An arginine on a strand of large ribosomal subunit protein uL24 sits at the heart of this site, with a helix of a 93-residue minibinder lying against it.

Target sequence: MARAKRPDASVAVAKPHVKRGDTVQVLSGKDRGKRGTVKSVSPKNGTATVEGLNIVKRHTKPRPAGGAMSSTEAGGIIEKESPLRLSKLMYVCPKCQAPSRTKSEVHAGVRERVCRRCGEVAERPGKG

Starting binder: GPYDYRFYRDVARANLRVLEEGKGLSEQYLVNLFYNAFQEISKRYGIREDDSSYKVIRALVKILRRFIREGRYSFSERDVEEVVEELIRELNQ

This is the structural model for those sequences.
């Protein structure tokens, strides 16, 4: 039996509970209890990256004669968020300031997430 | 409220300092820093995360957001005391 095209359903999350721009709280692991903003979500891997959390360091190689500003780019260490599993993240409602579950509602023809604690519509990224 | 006055004062002072040092940072990023400072102080006082503690951080963030929107990034110890008094009033609503 060939499975070349199907993602592994055991890790995929078809409808992640968080989106880019959300504030989330980490529920377990090294960063437990901390909050940050979601940078990206990978439904296929069931993960997300969160600004400032799960940081790993990577060496950049010096580039010979590369780039417009190559004279100042001698290589170095960059910090990058490593993915966190969606099961370790919980949406934080900006009104309640508490980890909260959400539900999907249609308001004026637009599907929006609302906080189950207070009913506040989750704001879209870039607001405020 | 249900917590020692010193807890409220320490939380207010710490977060006013975060705000002073965070001029130019986005509101969302500052709010994450406010919560992280609140959590560290809560641990020091043995306060668990529950609905009571969430009410406190919610009220504090509301006050601090107002300062951000007013463009206030400089505070005295008198301001710390006034924030504590406003926080307690908000919690008693």
């Amino acid at each position: 039996m060939a499975r070349a095209k199907r993602p592994d359903a055991s890790v995929a999350v078809a409808k992640p509970h968080v989106k880019r721009g959300d504030t989330v709280q980490v529920l377990s692991g090294k960063d437990r209890g901390k909050r940050g903003t979601v940078k990206s979500v990978s439904p296929k891997n069931g993960t997300a990256t969160v600004e400032g959390l799960n940081i790993v360091k990577r060496h950049t190689k010096p580039r010979p004669a590369g780039g417009a500003m190559s004279s100042t780019e001698a290589g170095g260490i960059i910090e990058k968020e490593s993915p966190l599993r969606l099961s370790k993240l919980m949406y934080v409602c900006p009104k309640c300031q508490a980890p909260s579950r959400t539900k999907s509602e249609v308001h004026a023809g637009v599907r929006e997430r609302v906080c189950r604690r207070c009913g506040e519509v989750a704001e879209r990224p870039g607001k405020g | 409220g249900p917590y020692d006055y010193r807890f409220y004062r320490d939380v207010a002072r710490a977060n006013l300092r975060v705000l002073e040092e965070g001029k130019g940072l986005s509101e969302q990023y500052l709010v994450n820093l406010f919560y992280n400072a609140f959590q560290e102080i809560s641990k020091r006082y043995g306060i668990r995360e529950d609905d009571s503690s969430y009410k406190v951080i919610r009220a504090l963030v509301k006050i601090l957001r107002r300062f951000i929107r007013e463009g206030r990034y400089s505070f005295s110890e008198r301001d710390v005391e006034e924030v504590v008094e406003e926080l307690i009033r908000e919690l008693n609503q």

That arginine is target R35. Binder helix 2 meets it and the surrounding strands through Q28, Y29, N32, Y35, N36 and Q39, while helix 3 rests on the target loop from C96 to P99. All structures and binding effects here come from computation, not measurement.

## Mutant 1: Q39Y

Computed binding goes up with Q39Y, and the mutation is kept. The glutamine on helix 2 only rests against target G33. Tyrosine preserves that contact and adds a hydrogen bond to the backbone of target R32, which may account for the gain.

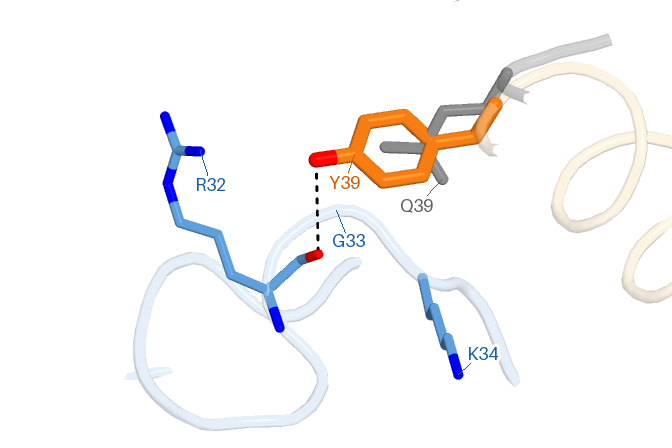
Q39Y beside target R32, G33 and K34, with the old side chain gray, the new one orange and target residues blue. Only one of the repeated predictions is pictured each time, with dashes for its possible hydrogen bonds; the discussion ignores those that don't recur across predictions.

## Mutant 2: E49Y

E49Y is expected to hurt badly compared with the best design so far. This loop glutamate hydrogen-bonds to target Q25, which tyrosine merely grazes. Binder Q28 also loses its bond to the target G21 backbone, and helix 3 loses contact with target C96 and P99, suggesting that the ring disturbs the wider fit.

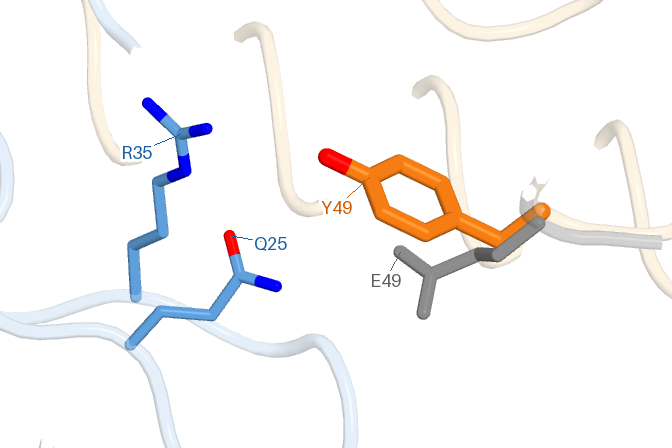
E49Y near target Q25 and R35, with the old binder overlaid on the new pose.

## Mutant 3: E40D

With E40D, computed binding goes down sharply. The helix 2 glutamate hardly reaches target K34, whereas aspartate forms a salt bridge to it. However, the binder shifts, losing contacts with target G21, C96 and A98. The new bridge apparently cannot make up for that movement.

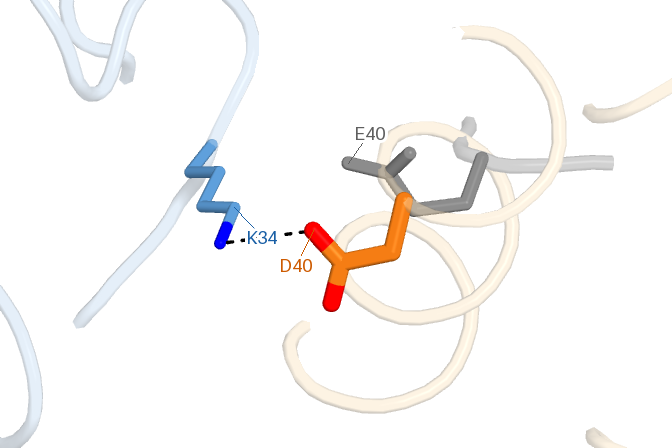
E40D next to target K34.

## Mutant 4: Y39W + E40L + E49M

Y39W + E40L + E49M is predicted to be strongly deleterious. No reliable bound arrangement emerges, so the new contacts are unknown. Hydrophobic side chains replace the hydrogen-bond partners of target R32 and Q25 and an acid near target K34, but the blame cannot be divided among them.

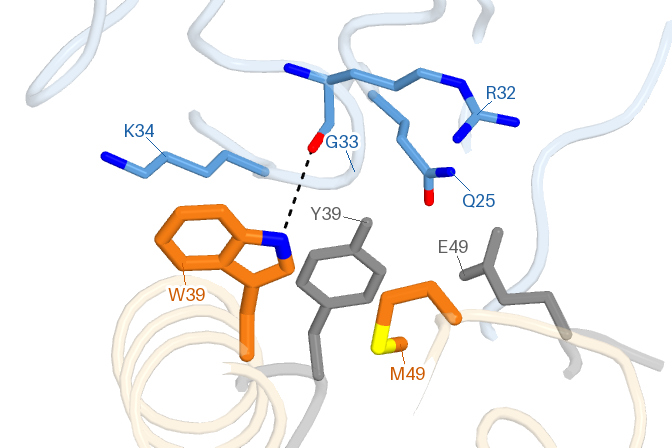
Y39W and E49M with target Q25, R32, G33 and K34.

## Mutant 5: N36Q

N36Q sends computed binding far down. The helix 2 asparagine lies against target K34 and hydrogen-bonds to the backbone of target R35. Glutamine offers the same amide one methylene farther out, yet the binder can no longer be placed with confidence. Bonding to a strand backbone probably leaves little tolerance for extra length.

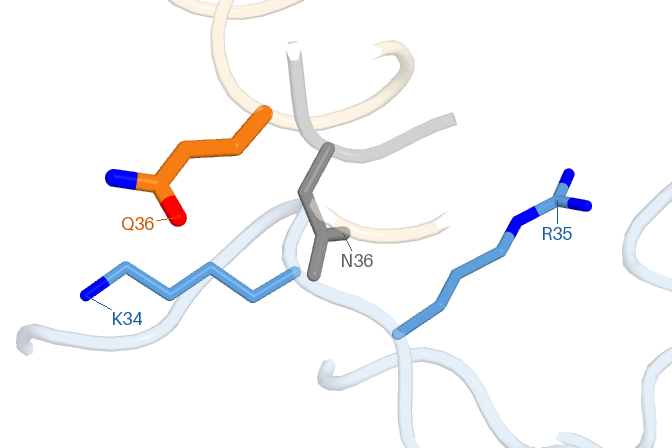
N36Q beside target K34 and R35.

## Mutant 6: Q28H

Q28H is expected to hurt. Near the start of helix 2, glutamine hydrogen-bonds to target T23 and the G21 backbone. Histidine keeps these bonds and adds another to target T37. Meanwhile, binder Y35 gains a bond to the target G33 backbone, and binder N32 comes away from target R35. These contacts do not readily explain the decline.

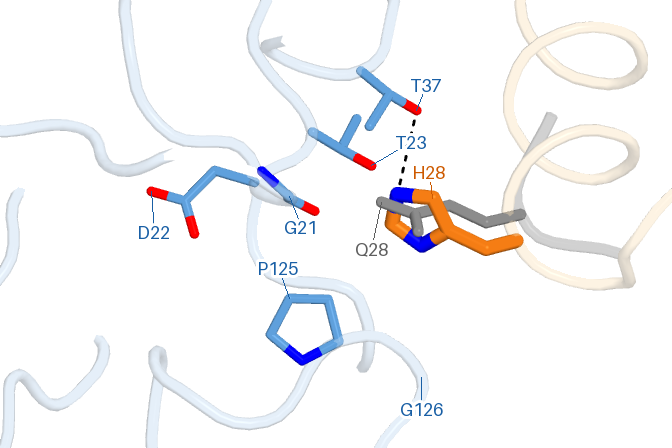
Q28H among target G21, D22, T23 and T37.

## Mutant 7: Y39D

Y39D is predicted to be beneficial, and it becomes the best design so far. Aspartate gives up the tyrosine's bond to the target R32 backbone and only brushes target R32 and G33, so direct contacts do not explain the gain. Its negative charge may suit a patch containing target R32 and K34 even better than that bond does.

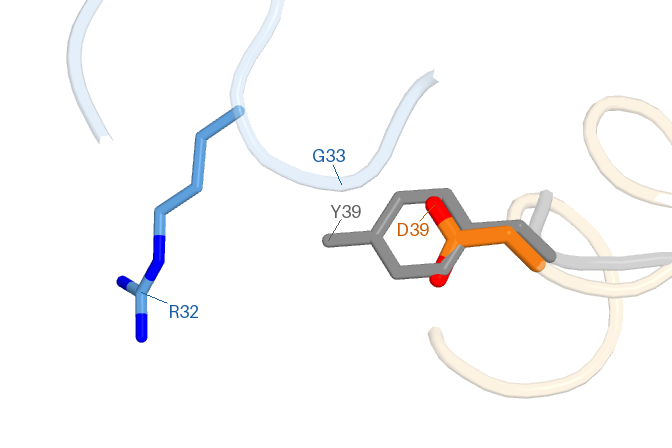
Y39D near target R32 and G33.

## Mutant 8: Q28Y

Computed binding falls steeply with Q28Y. The hydrogen bonds to target G21 and T23 disappear, and the ring leans on target P125 instead. Together with the histidine result, this suggests that a flexible side chain fits here better than a ring.

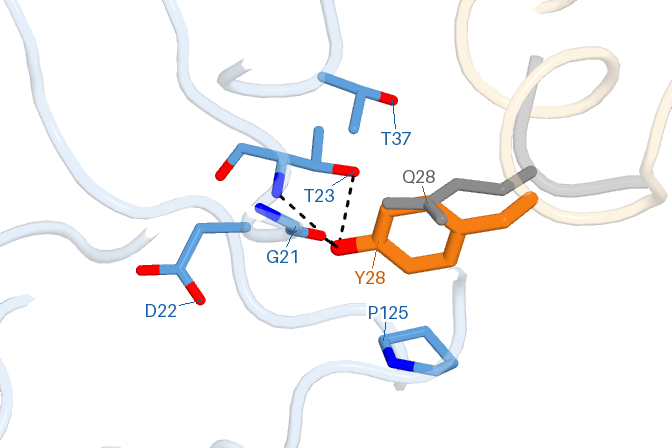
Q28Y with target G21, T23, T37 and P125.

## Mutant 9: F7Y

F7Y is predicted to be neutral and is not kept. Neither residue at this helix 1 position makes lasting contact with the target, so the added hydroxyl has no obvious partner there.

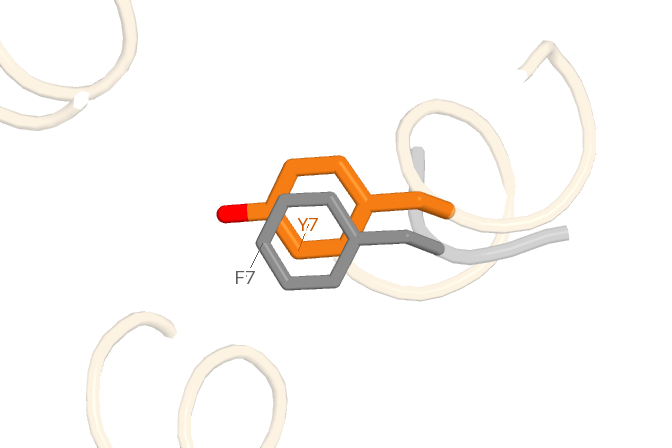
F7Y, with no target residue close enough to draw.

## Mutant 10: Q28K + Y29K + D39Y

Q28K + Y29K + D39Y leaves computed binding about level, and none of it is carried forward. Binder K28 retains the bond to the target G21 backbone, but both it and binder N32 lose their bonds to target T23. Binder K29 trades packing on target E51 for a salt bridge, and Y39 settles against target R32 and G33. Gains and losses may be cancelling.

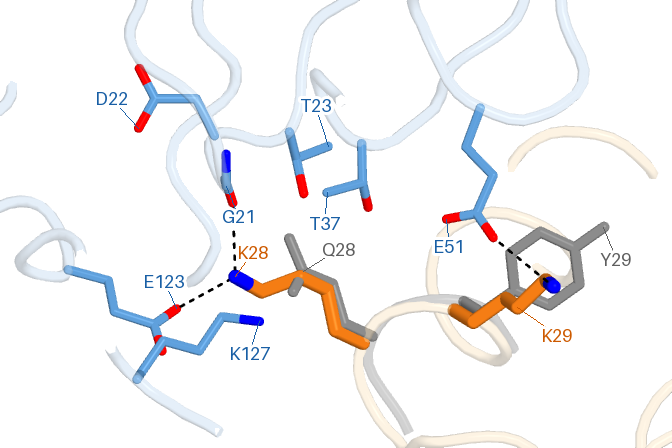
Q28K and Y29K near target G21, T23, T37 and E51.

## Mutant 11: F67L

F67L is expected to make little difference, so phenylalanine stays. This helix 3 position has no persistent target contact with either side chain. Binder N32 loses its bond to target T23, apparently at little cost.

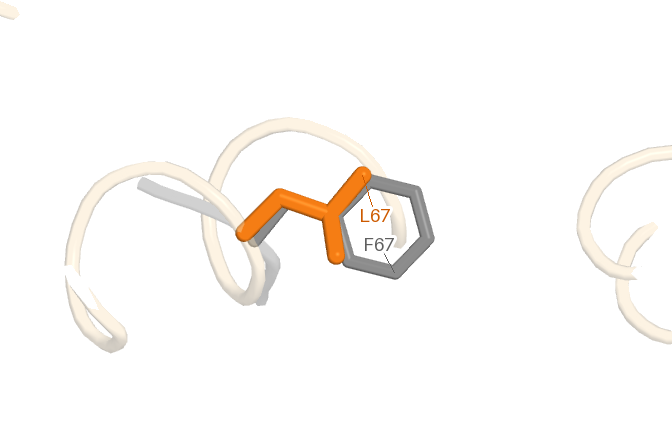
F67L, with no target residue near enough to show.

## Mutant 12: Y29H + N36D + Y54Q

Y29H + N36D + Y54Q lowers computed binding greatly, and no trustworthy complex is predicted. The original binder residues are spread across the interface: Y29 against target E51, N36 on the target R35 backbone, and helix 3's Y54 against target A98 and P99. Position 36 is a suspect given N36Q, but this mutant cannot isolate it.

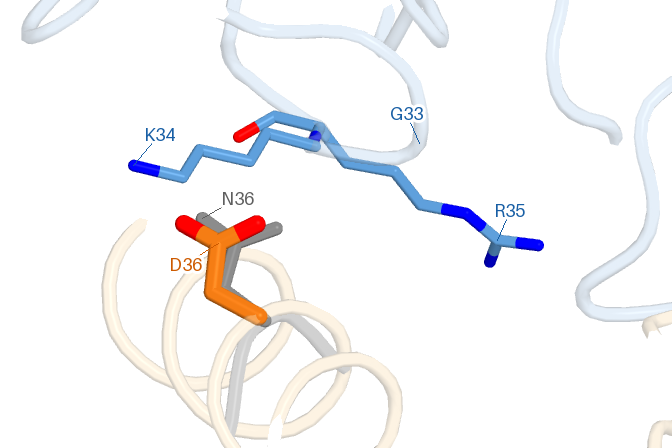
N36D near target G33, K34 and R35, with the mutant overlaid on the earlier design's pose.

## Mutant 13: Q28M + Y35N + Y54N

Q28M + Y35N + Y54N is expected to hurt severely, and the binder's placement becomes uncertain. Methionine lacks the amide that bonds to target G21 and T23. The asparagines remove the rings that cover target Q25 and R35 and target A98 and P99. Any of these changes could contribute.

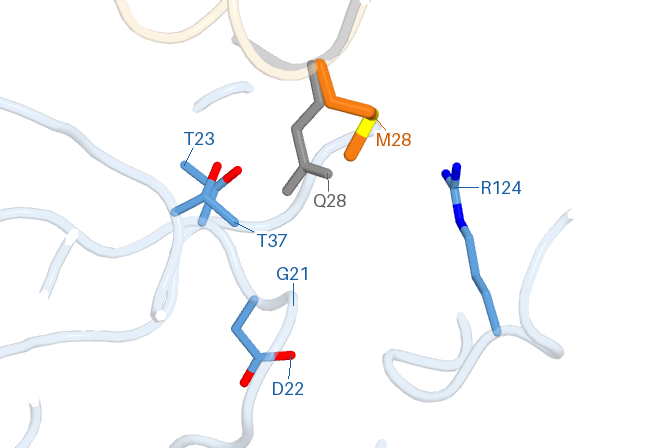
Q28M near target G21, T23 and T37, with the mutant superimposed on the earlier design's pose.

## Mutant 14: Y35N

Y35N alone is predicted to be highly deleterious. The helix 2 tyrosine lies across target Q25 and R35. Asparagine still touches target R35 and forms hydrogen bonds to it and to target Q97, but no longer covers Q25. Broad packing seems to be worth more here than added polar bonds.

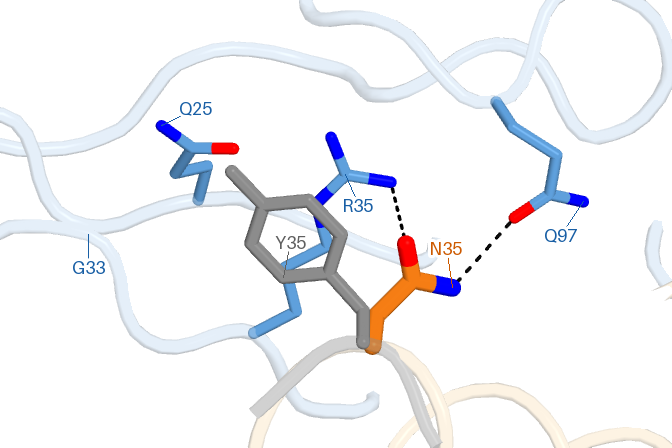
Y35N with target Q25, G33, R35 and Q97.

## Mutant 15: L25K + A37E + R44K

L25K + A37E + R44K raises computed binding, and all three mutations are kept. None of these binder positions, 25 in a loop and the others on helix 2, touches the target steadily before or after. Elsewhere, binder D39 gains a salt bridge to target K34, binder Q28 bonds to target T37, and binder N32 moves its packing from target R35 to T23. The effect looks indirect, and no single mutation can take the credit.

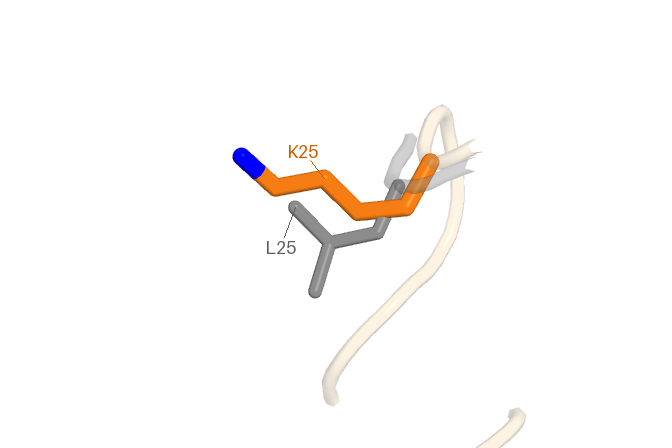
L25K, with no target residue within drawing distance.

## Mutant 16: Y35W

Y35W is predicted to be neutral against the best design so far, and tyrosine stays. Tryptophan remains on target R35 and bonds to the target G33 backbone, but packing on target Q25 is lost, as is the bridge from binder D39 to target K34. Another large aromatic ring appears to be an acceptable substitute.

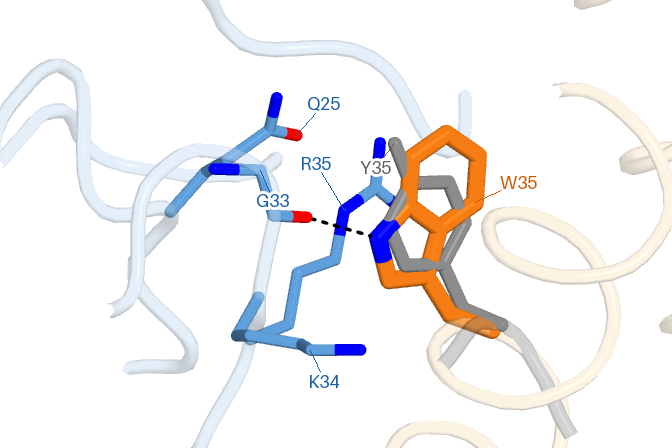
Y35W among target Q25, G33, K34 and R35.

## Mutant 17: N32H

N32H brings a large drop in computed binding. The helix 2 asparagine hydrogen-bonds to target T23 and T37. Histidine presses against target T23, G36 and T37 but keeps only the bond to T23, and binder Y35 loses contact with target Q25. The ring may be too bulky for this closely fitted spot.

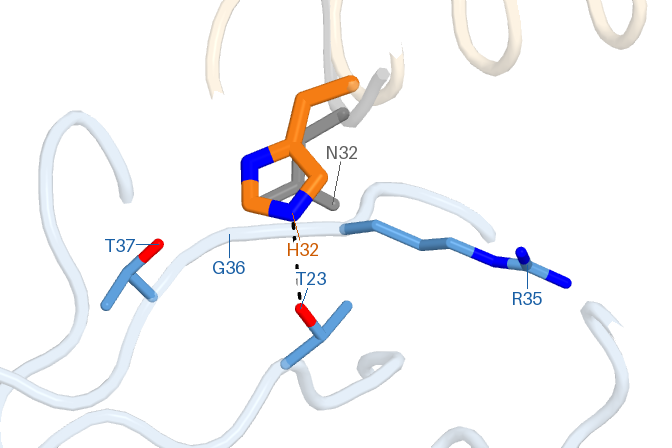
N32H beside target T23, R35, G36 and T37.

## Mutant 18: Y35E

Y35E is expected to hurt a great deal. Glutamate could in principle pair with target R35, yet no dependable bound structure is found. As with asparagine, the likely problem is the loss of the ring that covers target Q25 and R35.

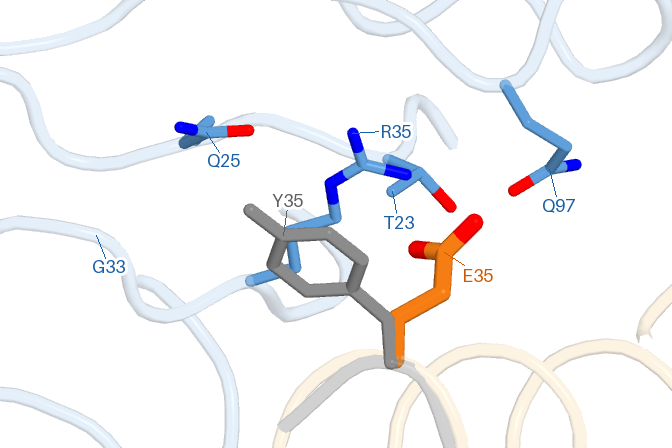
Y35E near target Q25, R35 and Q97, with the mutant overlaid on the earlier design's pose.

## What this target wants

The best design overall is mutant 15, which carries L25K + A37E + Q39D + R44K relative to the start. Its computed binding is far higher than the starting binder's, and its interface is predicted with confidence.

Final binder: GPYDYRFYRDVARANLRVLEEGKGKSEQYLVNLFYNEFDEISKKYGIREDDSSYKVIRALVKILRRFIREGRYSFSERDVEEVVEELIRELNQ

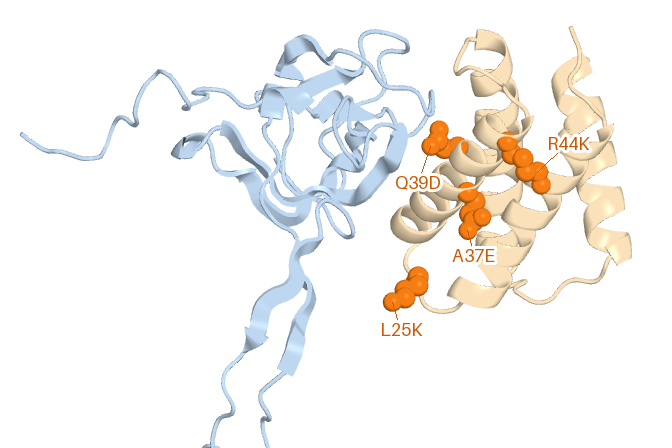
The final complex, with the target pale blue, the binder pale orange and side chains that differ from the start as orange spheres.

The predictions favor a helix that presents well-fitted amides to the target's strands: binder Q28 to target G21, T23 and T37, binder N32 to the same threonines, and binder N36 to the target R35 backbone. Beside them, binder position 35 does best with a large aromatic, tyrosine or tryptophan, lying on target R35.

Around this core, the favored design pairs binder D39 and E40 with target K34, and binder E49 with target Q25. Binder Y29 rests on target E51, while helix 3 covers the target's P94 to P99 loop through Y54, I57, R58, V61 and R65. Neither Y29 nor these helix 3 residues are tested alone, so their preferences remain open.

The predictions argue against rings at binder positions 28, 32 and 49, a longer amide at 36, a shorter acid at 40, and small polar or acidic residues at 35. A new hydrogen bond or salt bridge does not by itself promise better computed binding, so check what the rest of the interface loses, and consider positions just outside it too.